Scientist: The target is the cyanophage baseplate Pam3 plug gp18 domain-containing protein from Bacillota.

Target sequence: MRDRIIVKKELIPYGFNIALGKDKFNMRFAYNKRADLFTVSLYRDGKLLCHAEPIVYGVPLFRDIYESGVFPMPDIVPLDESGQEQAVTWENFGETVFLTIDNGK

Starting minibinder: GLTLEEVYEKTLKEIDEILKKGKEESKKLEVEFEGKKYYFRKIKGGFLEFSNDKGSFKLKISNYKNAEEIKERFKIHMKAFLKQ

The two are predicted to dock like this:
């Protein structure tokens, strides 16, 4: 079982500070009703690095804009490790589908 | 204006043209969706950018193996951006 970022969908929109690798970030979560998508915004030292990244099953966060040394080192992938889910939905986010962290092990 | 699917089709076709040409920058494509104007182009640094008068998102071309991956990812971002 991989480490996980715990997101409480009942609190969305909200955010928190988190250590990822050796660096400290702030993540802020929202829900886009029209698109039926959760999103995450990423900050470092108060600077916005990525606004409203769509949280898509099996796709590493921030891959689209990733730059080494700027973005979090670990892969952060929305997954159901049981393999039963195939998408991130309102119903399963934070219940069976979690933001899993791959620390390179 | 265009439908969501027409905006997708027009933008994804332009991605193919941009990747074929290989220039540092492209001229911007303008589309209209739900009475609002949006712009798409390649900008310096190897990014595809989709924008309006309030914001934008970008995708770094070199992070992907091929045009199909780029288009698939860009479409997801477009969905969120156009429907906000």
């Amino acid at each position: 079982m991989r480490d996980r970022i715990i997101v409480k969908k009942e609190l969305i929109p909200y955010g928190f500070n988190i250590a990822l690798g050796k660096d400290k970030f702030n993540m802020r979560f929202a829900y886009n009703k029209r698109a039926d998508l959760f999103t995450v915004s990423l900050y470092r030292d108060g600077k916005l690095l990525c606004h409203a990244e769509p949280i898509v099953y099996g796709v590493p966060l921030f891959r689209d804009i990733y730059e080494s040394g700027v973005f979090p080192m670990p892969d952060i992938v929305p997954l159901d490790e049981s393999g039963q889910e195939q998408a991130v939905t309102w119903e399963n986010f934070g219940e069976t589908v979690f933001l899993t962290i791959d620390n390179g092990k | 204006g265009l439908t969501l699917e027409e905006v997708y089709e027009k933008t994804l076709k332009e991605i193919d043209e941009i990747l074929k040409k290989g220039k540092e920058e492209s001229k911007k494509l303008e589309v209209e969706f739900e009475g609002k104007k949006y712009y798409f182009r390649k900008i310096k640094g190897g990014f595809l950018e989709f924008s309006n008068d309030k914001g934008s998102f970008k995708l770094k071309i070199s992070n992907y193996k091929n045009a199909e991956e780029i288009k698939e990812r860009f479409k997801i971002h477009m969905k969120a951006f156009l429907k906000q």

The structures here are computed, so every effect on binding is a prediction rather than a measurement.

What does I76M do in the binder's second helix?

Colleague: Predicted affinity is lower. Isoleucine rests against target P54 and V56, whereas methionine leaves the binder without a reliable placement. That nonpolar patch may prefer a less flexible side chain.

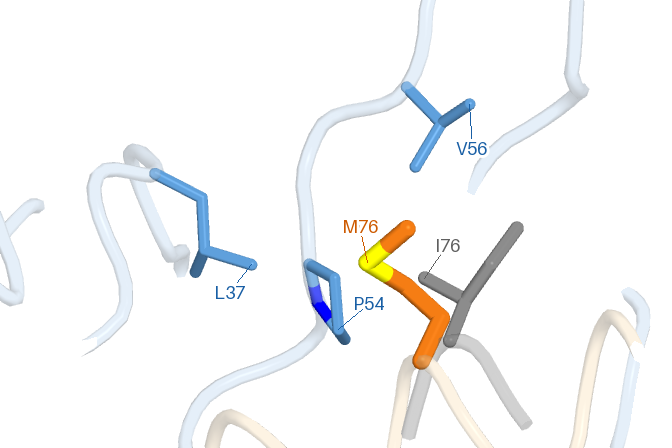
I76M is shown near target L37, P54 and V56, with the old side chain gray, the new one orange and target residues blue. Only one of the repeated predictions is pictured each time, with dashes for its possible hydrogen bonds; the discussion ignores those that don't recur across predictions.

Scientist: And lysine at that position, I76K?

Colleague: That brings a large predicted loss, again with no dependable model of the complex. Putting a charge against target P54 and V56 would probably cost hydration without supplying a partner.

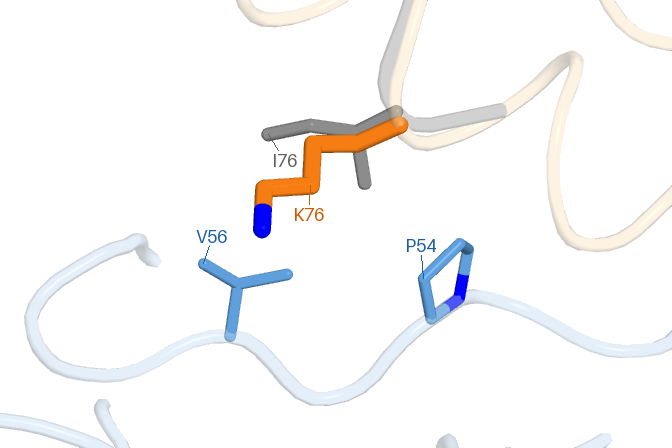
I76K is shown with target P54 and V56.

Scientist: What about K83D, farther along the helix?

Colleague: It is strongly disfavored by the calculation. Lysine lies against target R34 and A35. Aspartate might seem a natural partner for arginine, but this candidate's docking is uncertain. Perhaps the lysine's hydrocarbon stretch is what matters.

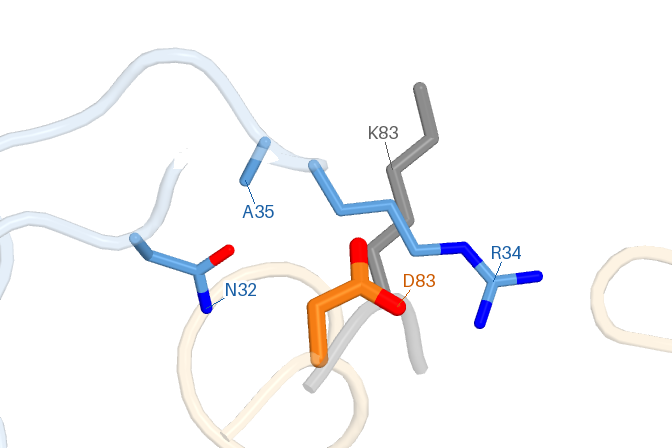
K83D is shown with target N32, R34 and A35.

Scientist: How does Q84I fare at the binder's tail?

Colleague: Predicted affinity is much lower. Glutamine only grazes target N32 and R34, yet with isoleucine no convincing arrangement emerges. Such light contacts don't explain the size of the effect.

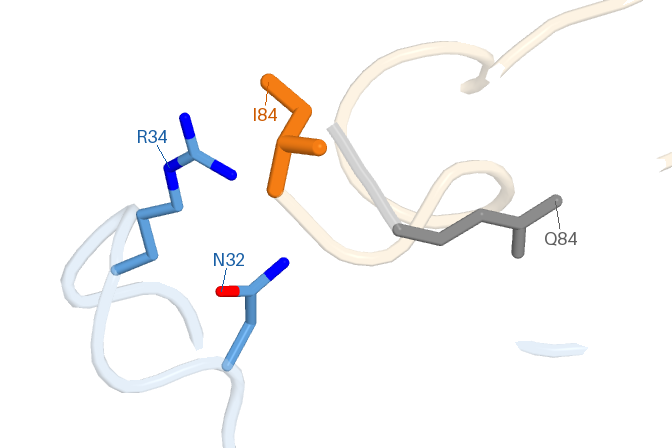
Q84I appears beside target N32 and R34.

Scientist: What happens with K83L?

Colleague: It gives a predicted gain and becomes the working design. Leucine sits against target R34 and A35 as lysine does, and the backbone of binder N63 gains a hydrogen bond to target R63. Leucine plausibly preserves nonpolar contact while removing a positive charge beside the arginine.

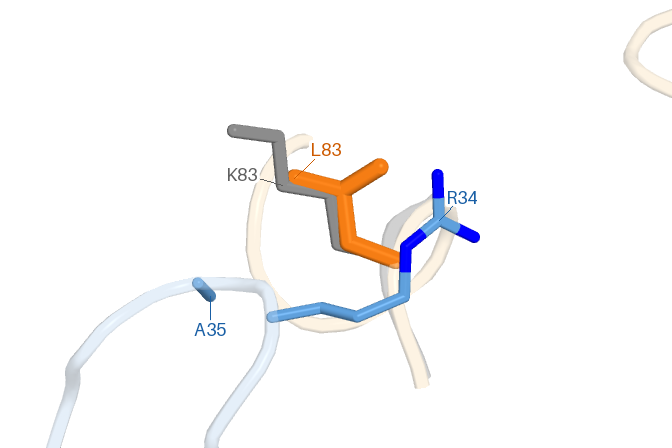
K83L appears beside target R34 and A35.

Scientist: Suppose that leucine becomes arginine, L83R.

Colleague: The predicted loss is large. Arginine keeps contact with target R34 and A35 and even adds a hydrogen bond to the R34 backbone. Repulsion between like charges may outweigh that bond.

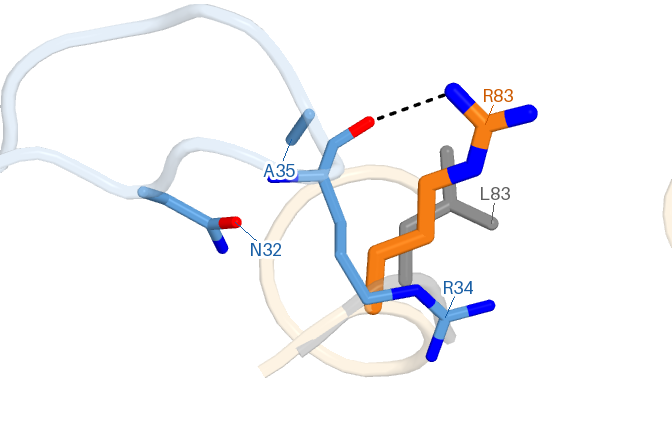
L83R is drawn with target N32, R34 and A35.

Scientist: And valine there, L83V?

Colleague: It is disfavored, so leucine stays. Valine still meets target R34 and A35, and its backbone gains a hydrogen bond to target N32. Binder N63 also bonds to the backbone of target D64. Despite these additions, the shorter side chain may fill the site less well.

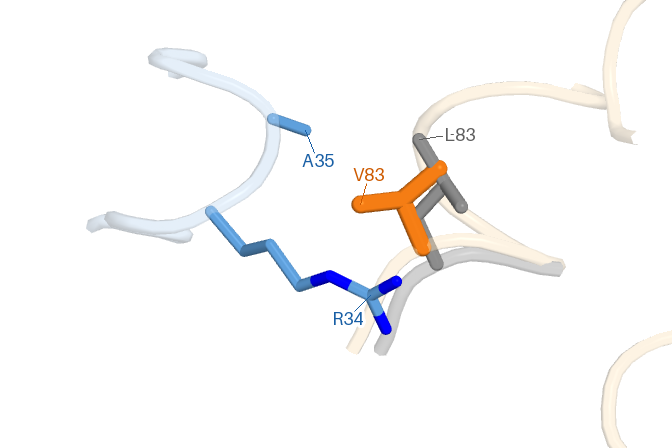
L83V is drawn with target R34 and A35.

Scientist: What does L59K do on the binder's fourth strand?

Colleague: Predicted affinity is about the same, and L59 is retained. Lysine keeps leucine's contact with target D64 and adds a salt bridge to it. Binder H77 gains contacts too, but binder N63 and Y64 lose interactions with target R63, and binder R73 loses its salt bridge to target E53. These changes may cancel.

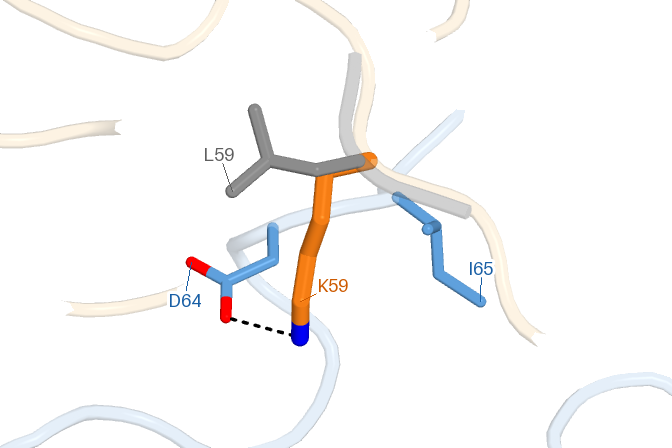
L59K is shown near target D64 and I65.

Scientist: Back on the second helix, how about A80T?

Colleague: The calculation is essentially indifferent, so alanine stays. Both residues bond to target N32 through their backbone. Threonine contacts target L37 and binder L83 gains a hydrogen bond to N32, while binder N63 loses its backbone bond to target R63. There seems to be room for a slightly larger residue.

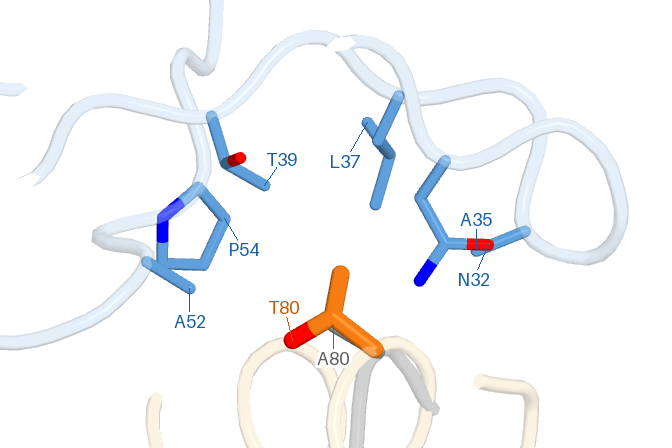
A80T is shown among target N32, A35, L37, T39, A52 and P54.

Scientist: What comes of H77N?

Colleague: Predicted affinity is higher, and it joins K83L in the working design. Histidine contacts target P54 and D64, hydrogen bonding to the latter, while asparagine merely brushes P54. Elsewhere, binder N63 settles against target R63, binder K60 rearranges its bond to D64, and binder R73 loses contacts with target E53 and D64. This doesn't clearly explain the gain, though histidine may fit awkwardly here.

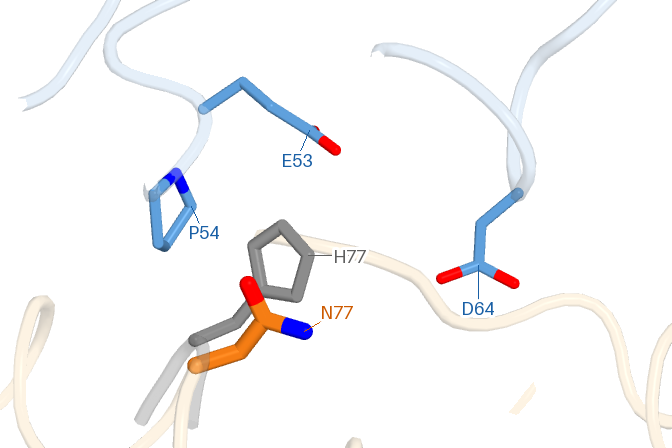
H77N appears with target E53, P54 and D64.

Scientist: On that background, what does L83D do?

Colleague: It is heavily disfavored. Leucine's contact with target R34 and A35 gives way to a complex that can't be modeled with confidence. As with K83D, a short, charged side chain seems ill suited to this surface.

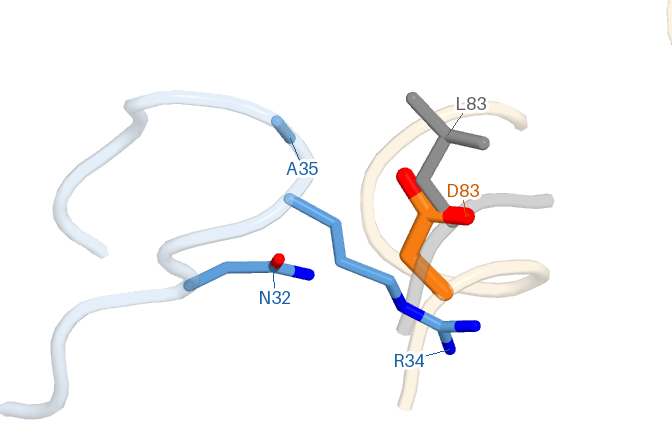
L83D appears with target N32, R34 and A35.

Scientist: How does I76L compare with the working design?

Colleague: It is a predicted loss. Isoleucine here contacts target V56, while leucine reaches both V56 and L37, and binder R73 regains its salt bridge to target E53. The added contacts don't account for the result. Together with the methionine and lysine candidates, it suggests that isoleucine's particular shape matters.

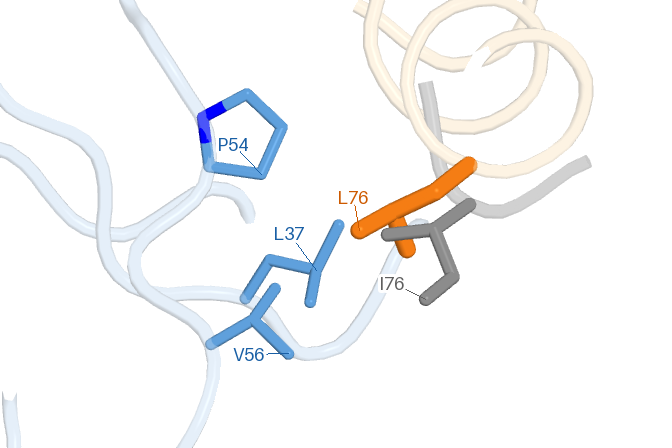
I76L is drawn near target L37, P54 and V56.

Scientist: And the mutation N77F?

Colleague: It is favored by the calculation, so the working design now carries F77 and L83. Where asparagine only skims target P54, phenylalanine lies against both E53 and P54, and binder K58 picks up contact with target I65. A nonpolar ring probably covers this surface better than either polar residue, asparagine or histidine.

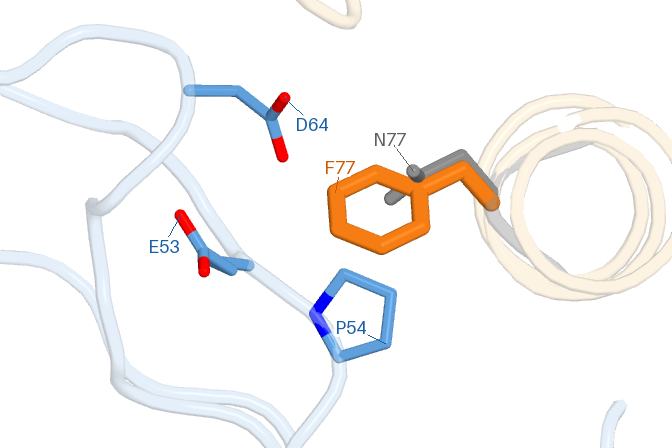
N77F is drawn near target E53, P54 and D64.

Scientist: What about K60Y on the fourth strand?

Colleague: Predicted affinity is lower. The backbone hydrogen bond to target D64 survives and tyrosine adds packing there, but binder K58 loses target I65. That loss, or removing a positive charge near the aspartate, could be responsible.

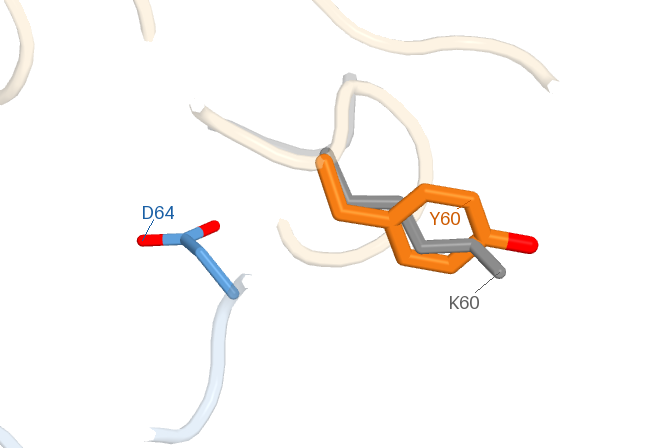
K60Y is shown beside target D64.

Scientist: What does Q84E change at the tail?

Colleague: It is roughly neutral in the calculation and isn't carried forward. Glutamine lightly touches target N32 and H51, whereas glutamate rests against H51 and hydrogen bonds to it. Meanwhile, contact with target L37 passes from binder A80 to I76. A bond from a chain end may be too exposed to add much.

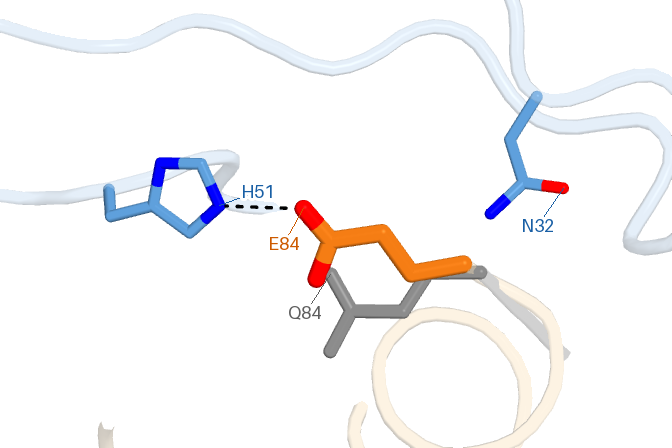
Q84E is shown beside target N32 and H51.

Scientist: How does L59V turn out?

Colleague: The calculation disfavors it. Valine still contacts target D64, but binder A80 loses target L37. Since lysine is tolerated in place of leucine, reach may matter more than charge at position 59.

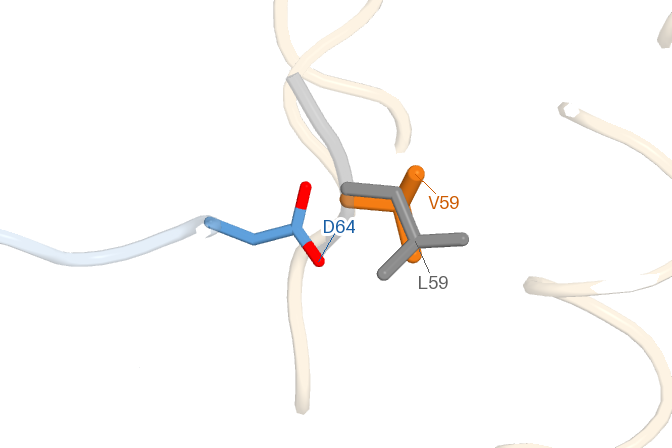
L59V appears next to target D64.

Scientist: And Y64Q, in the loop after that strand?

Colleague: Predicted affinity falls sharply. Glutamine keeps a hydrogen bond to target D64 but loses the ring's packing against it. The binder also shifts: its E69 gains a salt bridge to target R63, its N63 trades a bond with D64 for one to the backbone of target Y66, and its A80 leaves target L37. The ring apparently helps seat the binder in a way that the hydrogen bond alone cannot.

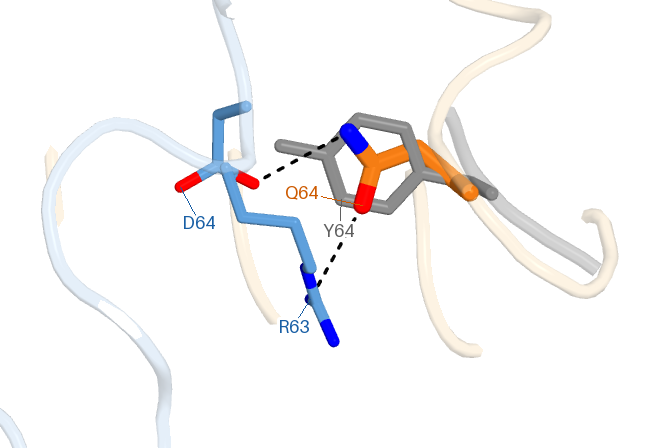
Y64Q is shown with target R63 and D64, with the old binder laid onto the new pose.

Scientist: What is the effect of L82D on the second helix?

Colleague: There is a large predicted loss. Leucine has only marginal contact with target R34, and aspartate has no lasting contact with the target. Binder I76 and A80 gain target P54 and binder Q84 meets R34, but binder E34 loses its salt bridge to R34, and binder K58 and I76 lose target I65 and V56, respectively. Leucine may support the binder's own fold and so position the helix.

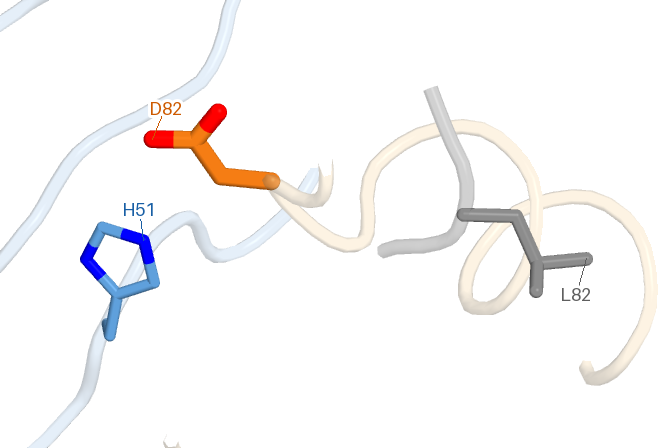
L82D is shown with target H51, with the old binder superimposed on the new pose.

Scientist: What about F47Y on the third strand?

Colleague: Predicted affinity is lower, so phenylalanine stays. Either ring makes only faint contact with target D64, which leaves the difference unexplained.

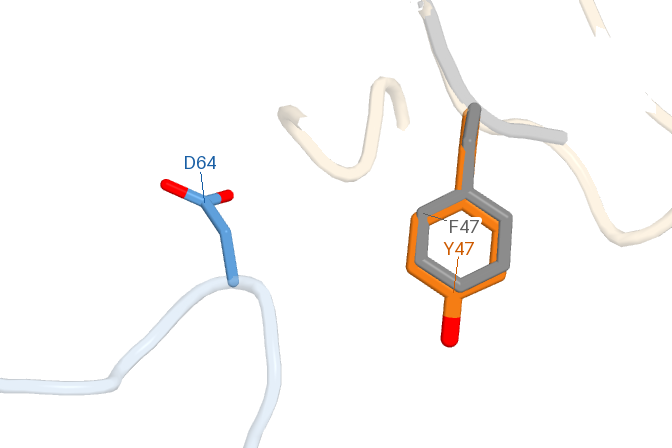
F47Y appears next to target D64.

Scientist: Which candidate comes out best overall?

Colleague: The one carrying H77F/K83L, whose predicted affinity is far higher than the starting design's and whose interface is modeled with confidence.

Its sequence is: GLTLEEVYEKTLKEIDEILKKGKEESKKLEVEFEGKKYYFRKIKGGFLEFSNDKGSFKLKISNYKNAEEIKERFKIFMKAFLLQ

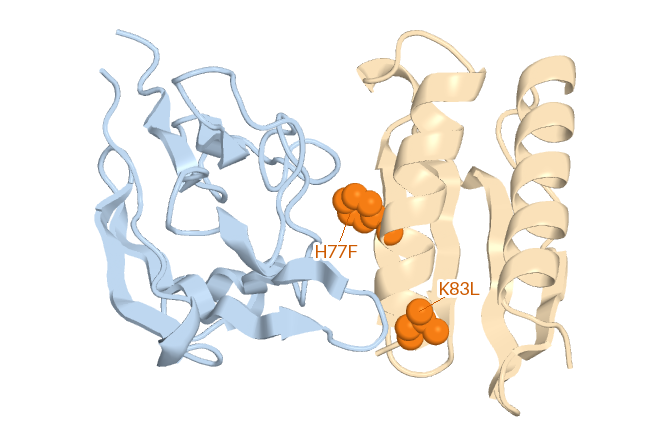
The whole final complex shows the target in pale blue and the binder in pale orange, with the H77F/K83L side chains as orange spheres.

Scientist: So what does this target want from a binder?

Colleague: The predictions favor a helix with well-fitted nonpolar side chains: isoleucine at 76 against target V56, phenylalanine at 77 over target E53 and P54, and leucine at 83 against target R34 and A35. Alanine or threonine at 80 fits beside target L37 while its backbone bonds to target N32. Binder K79 contacts A35, and binder E34 pairs with the charge of R34.

Around target D64, they favor a strand and loop offering leucine or lysine at 59, lysine at 60, a hydrogen bond from N63, and a tyrosine at 64 that both packs and bonds.

They disfavor charged replacements at binder positions 76, 82 and 83, isoleucine at 84, and loss of the ring at 64. Even conservative swaps at 47, 59, 76 and 83 carry a predicted cost, and an extra hydrogen bond or salt bridge alone is no assurance of a predicted gain.